Side-chain replacements in a minibinder against a SnoaL-like domain-containing protein

The target is a SnoaL-like domain-containing protein from a Deltaproteobacteria bacterium.

Target sequence: MVPARSSTREPAMKQNDTSERNKAIVRALYEAYNRRDYEAAFAHKAEDYTIEVTGTSWVSGRFQGRDYVRHELLPRVFPEGVTFRLRNLVAEGDVVMAEWENEAHRGGSVYRGRAVEVFEFDGDKIKRVRAYVDPAPQMAFFGEQPPASR

Starting binder sequence: GLEELIEKGEEALQKVADDPEVSALLDDPNVTDNNVPQLRYFVNRLSKLVKKYKEEGTLSEDEIKKVKTDIKNIIELYEAVREELQ

The two are predicted to dock like this:
């Protein structure tokens, strides 16, 4: 007598399936970082992916190109790797928000940060990321200038 | 086709090469502005891909994607660097 559910279910079901897939991709990305598997960590990033990192440190700003970020930026920022502890992961459609803490050793010192990263998907590829990083520990550890190239 | 894409790549590279202020920034390894190292990376990669095409007559599907990405990134980053120079 009441078939009224079918017209409103398809958009919600597709959105839920997309959200769960996208969360799984992001969770796997952090797991890959934690085992230093950068091929896996970047596997779902689009070739022309971009990332914006908040703050005013030398590791902050807008960076573009999956291969630039993987092969040039990441080794400069975290030459000894970085480990993430995921706190919360939520999604709606093509957007995932991940709250985490991270830790990285660099030159005998330890960086400890926290952030919310917002991932925007295009299909099953991450197209844009915004990392809202706590600026106080970021600036205290990294400063405004990268290490001297000498 | 691929030839037309390569021609667009050469045009992008030439626009950067024809700009002495930007070229000087790319040649200075101590410039650490975020846009300049990125532009340098993509200029170098596109140059190698164009050279490979001219020597071998073909590129893989992945390499073609990189050419397209590099052209887009060079155009955007060049304009960003120019804006910073004012």
């Amino acid at each position: 007598m009441v078939p009224a559910r079918s017209s409103t279910r398809e958009p919600a079901m597709k959105q839920n399936d997309t959200s769960e897939r996208n969360k799984a991709i992001v969770r796997a990305l952090y797991e890959a970082y934690n085992r230093r598997d950068y091929e896996a960590a970047f596997a779902h990033k689009a070739e022309d992916y971009t990332i914006e990192v908040t703050g005013t440190s030398w590791v902050s700003g807008r960076f573009q190109g999956r291969d630039y970020v993987r092969h040039e930026l990441l080794p400069r920022v975290f030459p000894e790797g970085v480990t993430f502890r995921l706190r919360n992961l939520v999604a709606e459609g093509d957007v995932v928000m991940a709250e985490w803490e991270n830790e990285a050793h660099r030159g005998g010192s330890v960086y400890r940060g926290r952030a919310v990263e917002v991932f925007e998907f295009d299909g099953d590829k991450i197209k844009r990321v915004r990392a809202y990083v706590d600026p106080a520990p970021q600036m205290a550890f990294f400063g405004e200038q990268p290490p001297a190239s000498r | 086709g691929l030839e037309e894409l390569i021609e667009k790549g050469e045009e992008a590279l030439q626009k950067v090469a024809d700009d002495p202020e930007v070229s000087a920034l790319l040649d200075d390894p101590n410039v650490t502005d975020n846009n300049v190292p990125q532009l340098r990376y993509f200029v170098n990669r596109l140059s190698k891909l164009v050279k490979k095409y001219k020597e071998e007559g073909t590129l893989s599907e992945d390499e073609i994607k990189k050419v397209k990405t590099d052209i887009k990134n060079i155009i955007e980053l060049y304009e960003a660097v120019r804006e910073e120079l004012q």

All structures and changes in binding described here are computed predictions, not measurements.

Q: What would you expect Glu76Asp, in the binder's fourth helix, to do to the strength of binding?

A: Probably weaken it. The shorter acid still hydrogen bonds to target Gln64, but other contacts go: binder Asn34 loses its hydrogen bond to the backbone of target Ser60, and binder Phe42 and Thr69 leave target Gln64 and Asp48, respectively. The binder may shift to make up for the shorter reach. The starting design remains the reference, the best design so far, on which each step is built and judged.

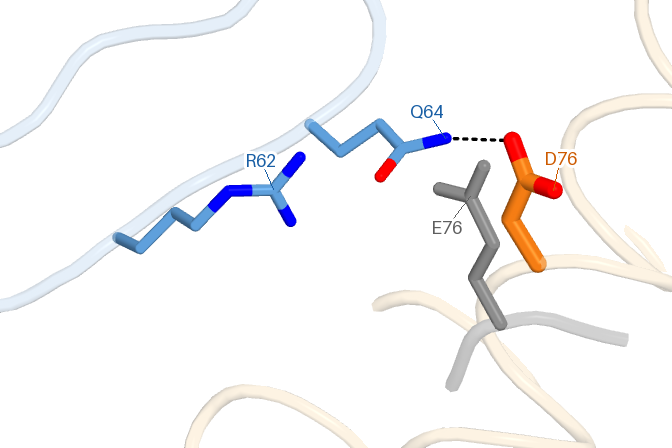
Glu76Asp beside target Arg62 and Gln64, with the old side chain gray, the new one orange and target residues blue. Dashes in these pictures mark polar contacts in a single prediction; the discussion ignores those that don't recur across predictions.

Q: Is Thr32Ser, in a binder loop, predicted to strengthen the hold on the target?

A: No, predicted binding stays roughly where it was. Serine rests against target Pro146 as threonine does, which suggests that threonine's extra methyl group adds little. The reference keeps Thr32.

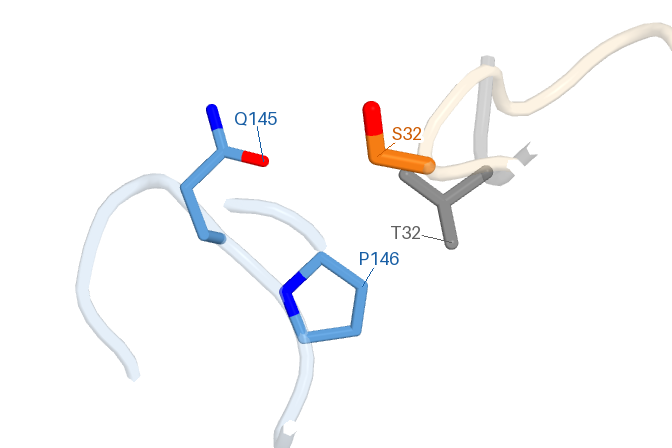
Thr32Ser with target Gln145 and Pro146.

Q: Do Gln38Asp and Phe42Trp, together in the binder's third helix, cost anything in predicted binding?

A: Yes, a great deal is predicted to be lost. In the reference, binder Gln38 hydrogen bonds to the backbone of target Arg62 and Gln64 and lies against target Phe63 and Tyr68, while binder Phe42 meets target Gln64 and Tyr68. The variant cannot be placed reliably, so its contacts are unknown. Aspartate may be too short for those bonds, or tryptophan too bulky, but the pair does not separate these possibilities. Neither is kept.

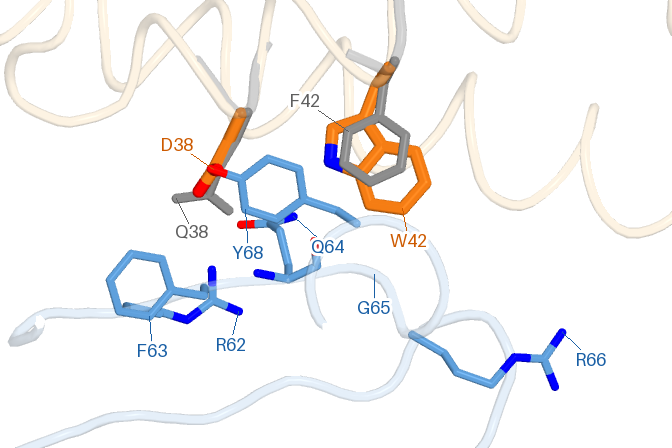
Gln38Asp and Phe42Trp laid onto the reference pose, with target Arg62, Phe63, Gln64 and Tyr68.

Q: How would you expect Thr69Val and Asn73Phe, both in the fourth helix, to affect binding?

A: They are predicted to strengthen it, and both enter the reference. Binder residue 73 trades a hydrogen bond to target Gln64 for a ring lying across target Asp48, Gln64 and Gly65. Valine retains threonine's contact with target Glu47 but not Asp48. The broader packing may outweigh some drawbacks: binder Arg45 loses its salt bridge to target Glu47, binder Asp62 comes near that same acid, and binder Glu76 loses its hydrogen bond to target Gln64. Neither replacement can be credited alone.

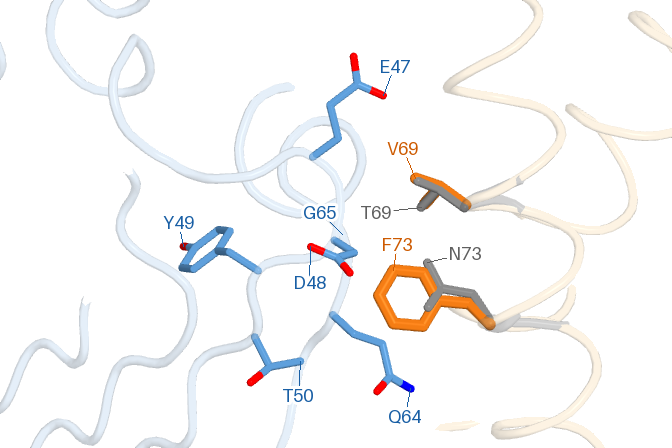
Thr69Val and Asn73Phe with target Glu47, Asp48, Gln64 and Gly65.

Q: Does Phe42His, in the third helix, strengthen the binder's modelled hold?

A: Yes, modelled binding is stronger, and His42 is carried forward. Phenylalanine leans on target Gln64 and Tyr68, whereas histidine uses a ring nitrogen to hydrogen bond to the Gln64 backbone. A polar ring plausibly suits this accessible stretch of backbone better than a hydrocarbon one. Binder Phe73 also gains contact with target Thr50.

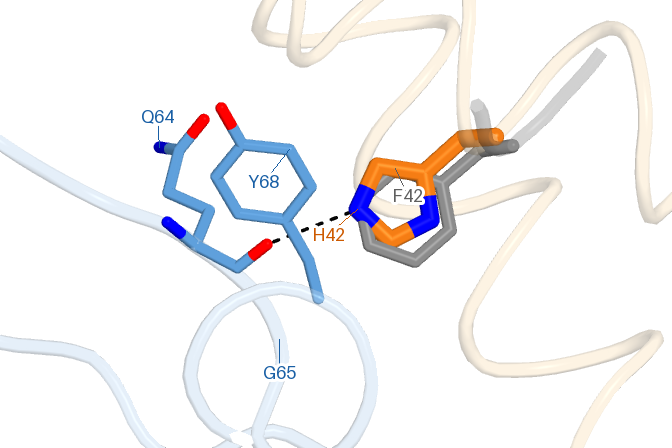
Phe42His with target Gln64, Gly65 and Tyr68.

Q: Is there a predicted cost to making Val69Tyr and Lys72Tyr together in the fourth helix?

A: Yes, predicted binding falls sharply, and the reference stands. Tyr69 touches target Glu47 and Asp48, as valine does in the current reference. Tyr72, however, gives up lysine's salt bridge to target Asp48 and finds no stable partner. Binder His42 loses its backbone hydrogen bond, and binder Lys65 and Phe73 leave target Glu47 and Thr50, respectively. Removing a positive charge from an acidic patch could be responsible, as could the added bulk.

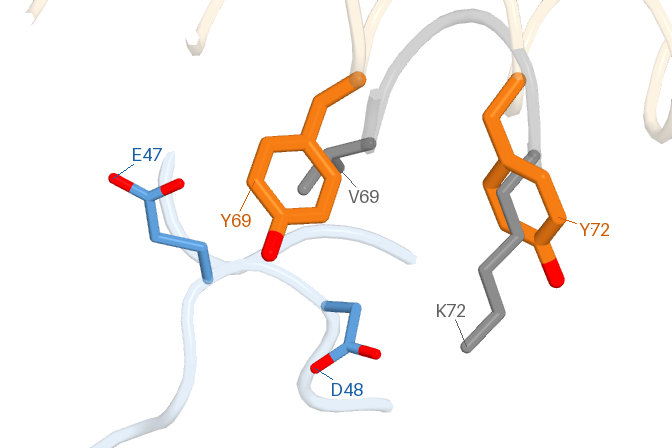
Val69Tyr and Lys72Tyr with target Glu47 and Asp48.

Q: What, if anything, would you expect Leu77Phe in the fourth helix to do to binding?

A: It is predicted to weaken it greatly, so Leu77 stays. Either side chain sits against target Gln64, but with phenylalanine the hydrogen bonds from binder Thr32 to target Gln145 and from binder Asn34 to target Ser60 disappear, and binder Phe73 leaves target Thr50. Such scattered losses suggest that the larger, rigid ring disturbs how the whole binder sits.

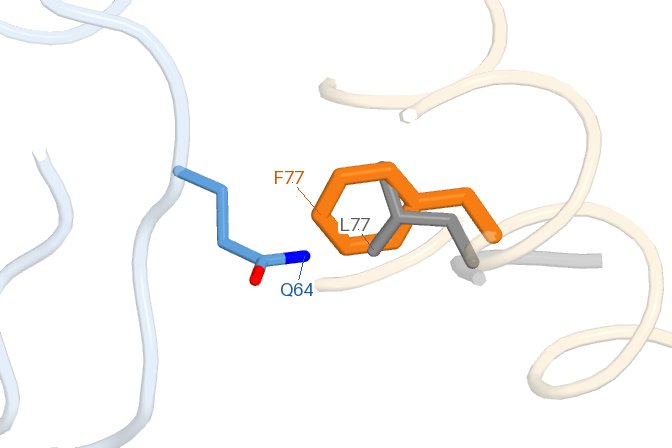
Leu77Phe with target Gln64.

Q: Do Asn34His in the third helix and Glu76Ala in the fourth tighten the predicted hold?

A: No, predicted binding gets far weaker, and both are dropped. In the reference, binder Asn34 hydrogen bonds to the backbone of target Ser60 and touches target Phe63, while binder Glu76 again hydrogen bonds to target Gln64. The variant has no dependable bound arrangement. Both polar contacts may suffer, but the loss cannot be assigned to either replacement.

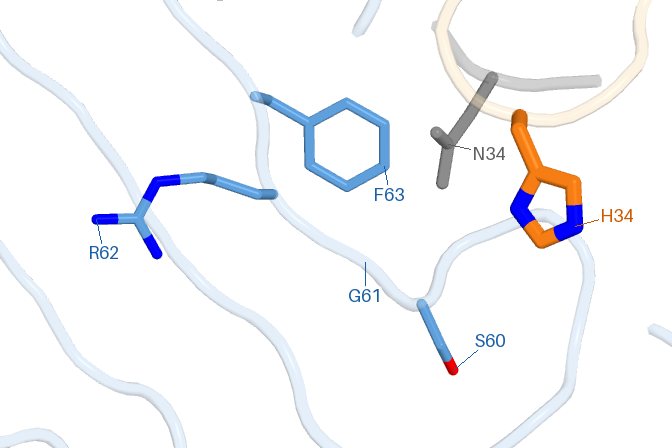
Asn34His laid onto the reference pose, with target Ser60, Gly61, Arg62 and Phe63.

Q: Does Phe73Tyr, in the fourth helix, cost any computed binding?

A: No, computed binding holds about level. The added hydroxyl makes the ring capable of hydrogen bonding, and Tyr73 bonds to the backbone of target Asp48 while still covering target Asp48, Gln64 and Gly65. Contact with target Thr50 goes, as does the bond from binder Thr32 to target Gln145, so gains and losses may cancel. The reference keeps Phe73.

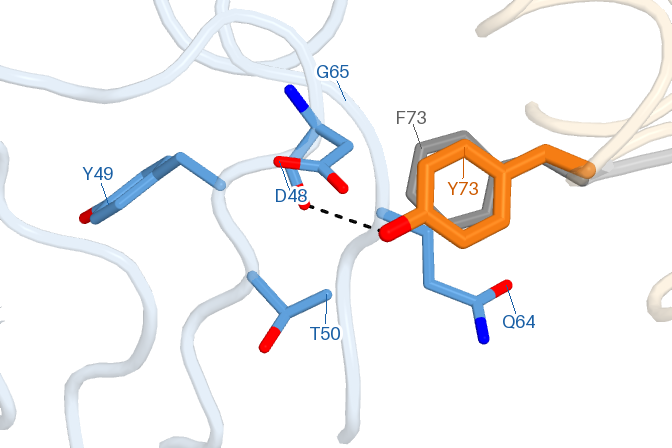
Phe73Tyr with target Asp48, Thr50, Gln64 and Gly65.

Q: What would you expect from His42Ser in the third helix combined with Lys72Tyr in the fourth?

A: Much weaker predicted binding, so neither is adopted. The replacements remove the histidine that bonds to the backbone of target Gln64 and the lysine that pairs with target Asp48. The variant's position is too uncertain to read new contacts. Lys72Tyr has now appeared in two large predicted losses, which casts suspicion on it, though each time it has a companion.

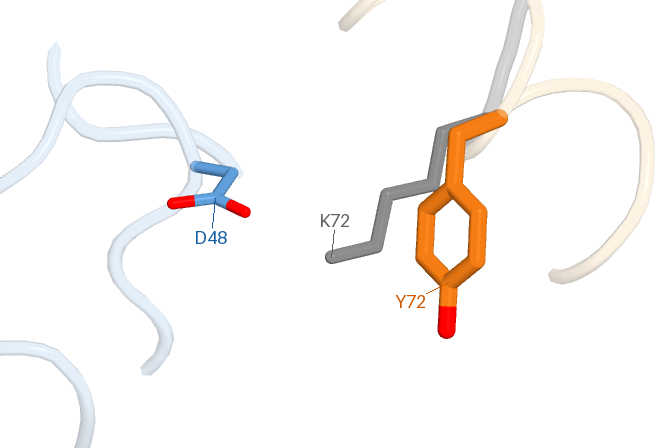
Lys72Tyr laid onto the reference pose, with target Asp48.

Q: Is Asn34Leu, in the third helix, expected to strengthen the binder's grip?

A: No, binding is expected to get weaker, and Asn34 stays. Leucine is similar in size and still meets target Phe63, but its side chain cannot make asparagine's hydrogen bond to the backbone of target Ser60. Binder Thr32 also loses its bond to target Gln145. The position seems to benefit from a polar amide as well as from packing.

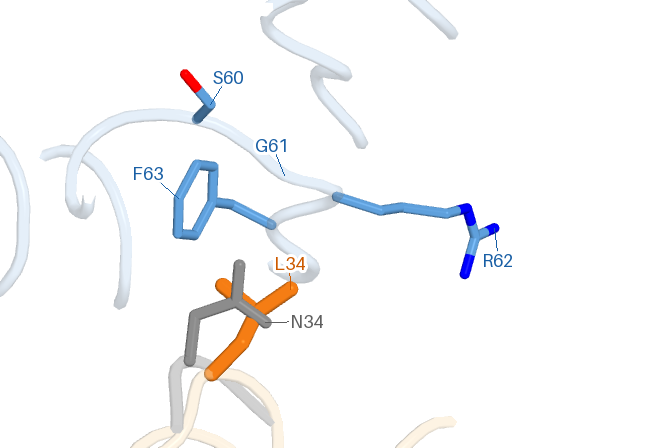
Asn34Leu with target Ser60, Gly61, Arg62 and Phe63.

Q: Does Pro37Leu, in the third helix, cost anything in predicted binding?

A: No, predicted binding improves, and Leu37 joins the reference. Proline only grazes target Tyr68, and leucine just brushes target Tyr68 and Arg76, while binder Thr32 loses its bond to target Gln145. These contacts do not explain the gain. Leucine generally suits a helix better than proline, so an effect on the binder's own backbone is possible.

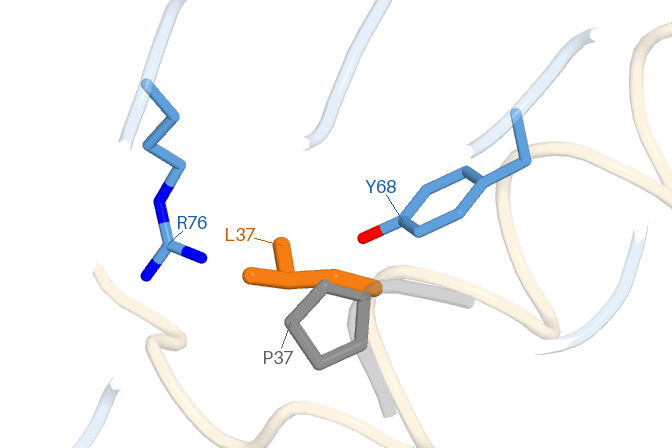
Pro37Leu with target Tyr68 and Arg76.

Q: What would you expect Tyr41Phe, in the third helix, to do to binding strength?

A: Probably nothing much, by the prediction. Both rings lie against target Asp67, Tyr68 and Glu72, suggesting that the hydroxyl is dispensable. A salt bridge appears between binder Lys66 and target Glu47 without a clear benefit. The reference keeps Tyr41.

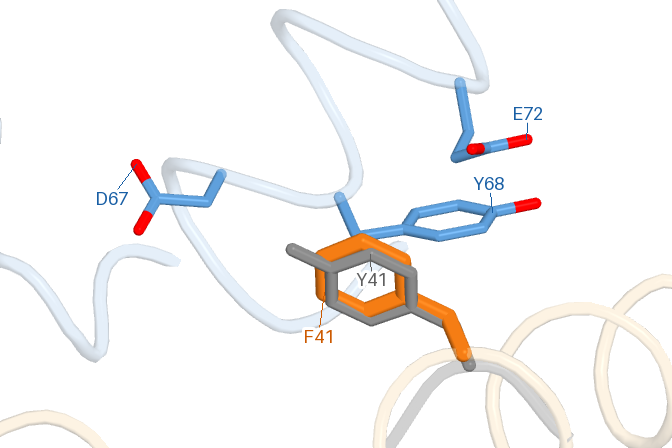
Tyr41Phe with target Asp67, Tyr68 and Glu72.

Q: Does Val69Glu, in the fourth helix, strengthen the modelled hold on the target?

A: No, modelled binding becomes far weaker, and Val69 stays. Glutamate touches target Glu47 and Asp48 as valine does, but brings a negative charge close to Glu47, making repulsion a likely cause. Elsewhere, binder Tyr41 comes away from target Asp67, although binder Thr32 regains its bond to target Gln145.

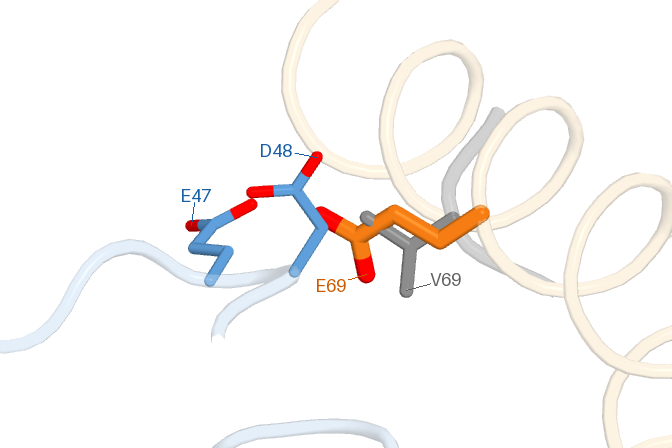
Val69Glu with target Glu47 and Asp48.

Q: Do Asn34Lys and Gln38Leu, together in the third helix, carry a predicted cost?

A: Yes, the predicted loss is large, and neither is kept. In the reference, binder Asn34 hydrogen bonds to the backbone of target Trp58 and Ser60, and binder Gln38 to that of target Arg62 and Gln64. All these bonds vanish, although Lys34 rests on target Trp58 and Phe63, and Leu38 on target Phe63, Gln64 and Tyr68. Binder Leu77 also leaves target Gln64. Packing appears a poor substitute for the amides' bonds, but each replacement's share is unknown.

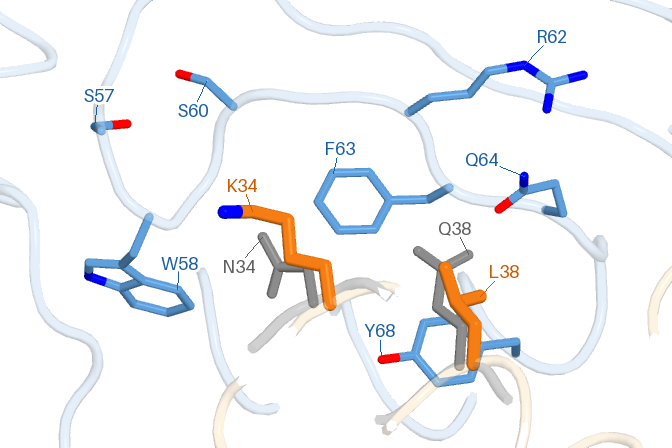
Asn34Lys and Gln38Leu with target Trp58, Ser60, Arg62, Phe63, Gln64 and Tyr68.

Q: How would you expect binding to respond to Val69Ala and Glu76Gln in the fourth helix?

A: It is predicted to stay about the same, so the reference is unchanged. Alanine keeps contact with target Asp48 but not Glu47. Binder Glu76, which by now forms a salt bridge with target Arg62, becomes a glutamine that only skims target Arg62 and Gln64, and binder Asn34 loses its bond to target Ser60. In possible compensation, target Glu47 gains a salt bridge with binder Arg45 and contact with binder Lys66.

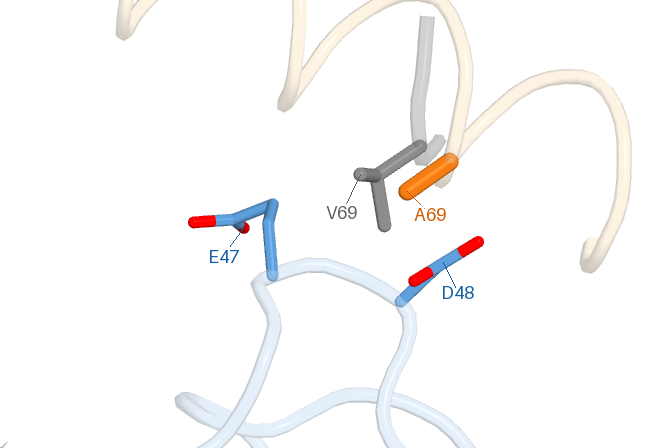
Val69Ala with target Glu47 and Asp48.

Q: With Leu37 now in the binder, does Phe73Tyr strengthen the predicted hold?

A: No, predicted binding again stays roughly where it was, and Phe73 remains. This time tyrosine preserves the ring's contacts with target Asp48, Thr50, Gln64 and Gly65 while adding the hydrogen bond to the Asp48 backbone. The new bond may only repay the cost of taking a hydroxyl out of water.

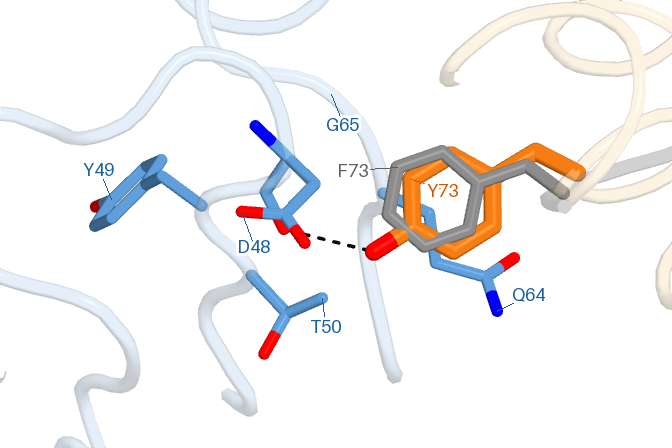
Phe73Tyr with target Asp48, Tyr49, Thr50, Gln64 and Gly65.

Q: Does Phe73Glu, at the same fourth-helix position, cost any computed binding?

A: Yes, computed binding drops steeply, and the replacement is discarded. Glutamate touches and hydrogen bonds to target Gln64, but abandons target Asp48, Thr50 and Gly65. Binder Asn34 also loses its bond to target Ser60. A negative charge may be poorly accommodated at a site bordered by target Asp48.

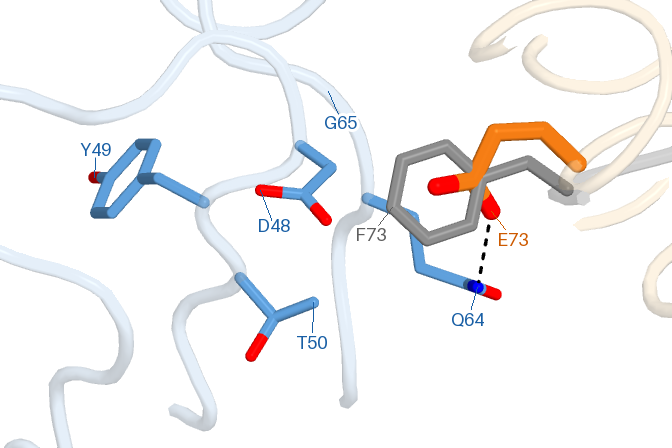
Phe73Glu with target Asp48, Thr50, Gln64 and Gly65.

Q: What would you expect Phe73Thr to do to binding, if anything?

A: Probably nothing, as the prediction is about level, and Phe73 stays. Threonine touches only target Gln64, giving up target Asp48, Thr50 and Gly65. Binder Leu77 leaves target Gln64, while binder Lys72 is no longer near the like charge of target Lys127. Since a small neutral residue does about as well as the ring, glutamate's predicted loss more likely reflects its charge than missing packing.

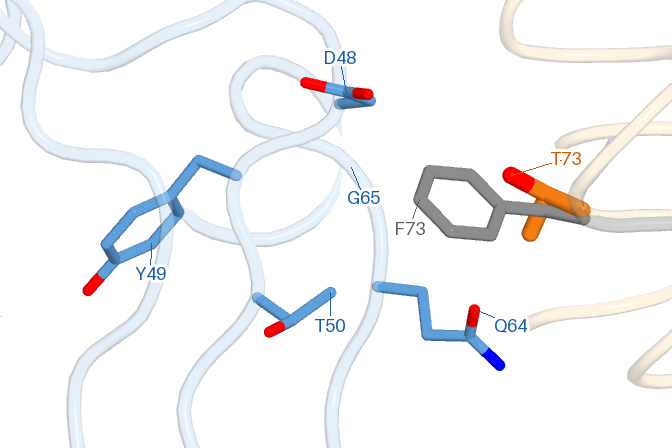
Phe73Thr with target Asp48, Thr50, Gln64 and Gly65.

The best design overall carries Pro37Leu, Phe42His, Thr69Val and Asn73Phe. It is predicted to bind far better than the start, and its interface is modelled with confidence.

Final binder sequence: GLEELIEKGEEALQKVADDPEVSALLDDPNVTDNNVLQLRYHVNRLSKLVKKYKEEGTLSEDEIKKVKVDIKFIIELYEAVREELQ

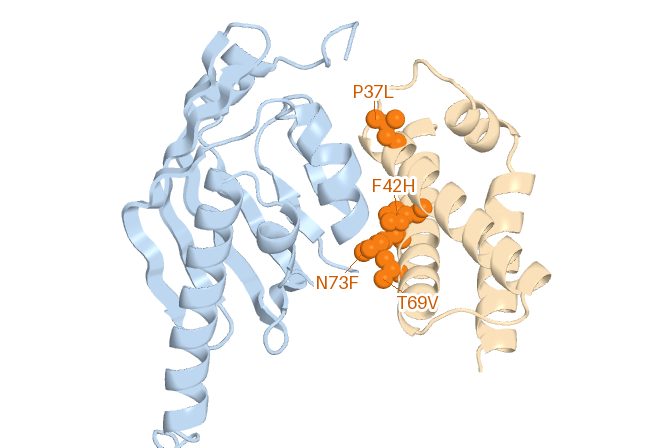
The final complex, with the target pale blue, the binder pale orange and side chains that differ from the start as orange spheres.

The predictions favor a binder whose third helix hydrogen bonds to the target's backbone between Trp58 and Gln64, using amides at binder positions 34 and 38 and histidine at 42. Single replacements support Asn34 and His42, whereas the case for Gln38 rests on its contacts and on paired replacements. Binder position 41 accepts tyrosine or phenylalanine against target Asp67, Tyr68 and Glu72, and leucine is favored over proline at binder position 37.

On the binder's fourth helix, the predictions favor a small neutral residue at 69 facing target Glu47 and Asp48 and, on paired evidence only, lysine at 72 to bridge to Asp48. Binder position 73 suits an uncharged side chain, with phenylalanine, tyrosine and threonine about equal. Glutamate is favored over aspartate at 76, with glutamine tolerated alongside Val69Ala, and leucine over phenylalanine at 77. Above all, the predictions argue against acids at binder positions 69 and 73, a bulky ring at 77, and trading the third helix's hydrogen bonds to the target backbone for packing alone.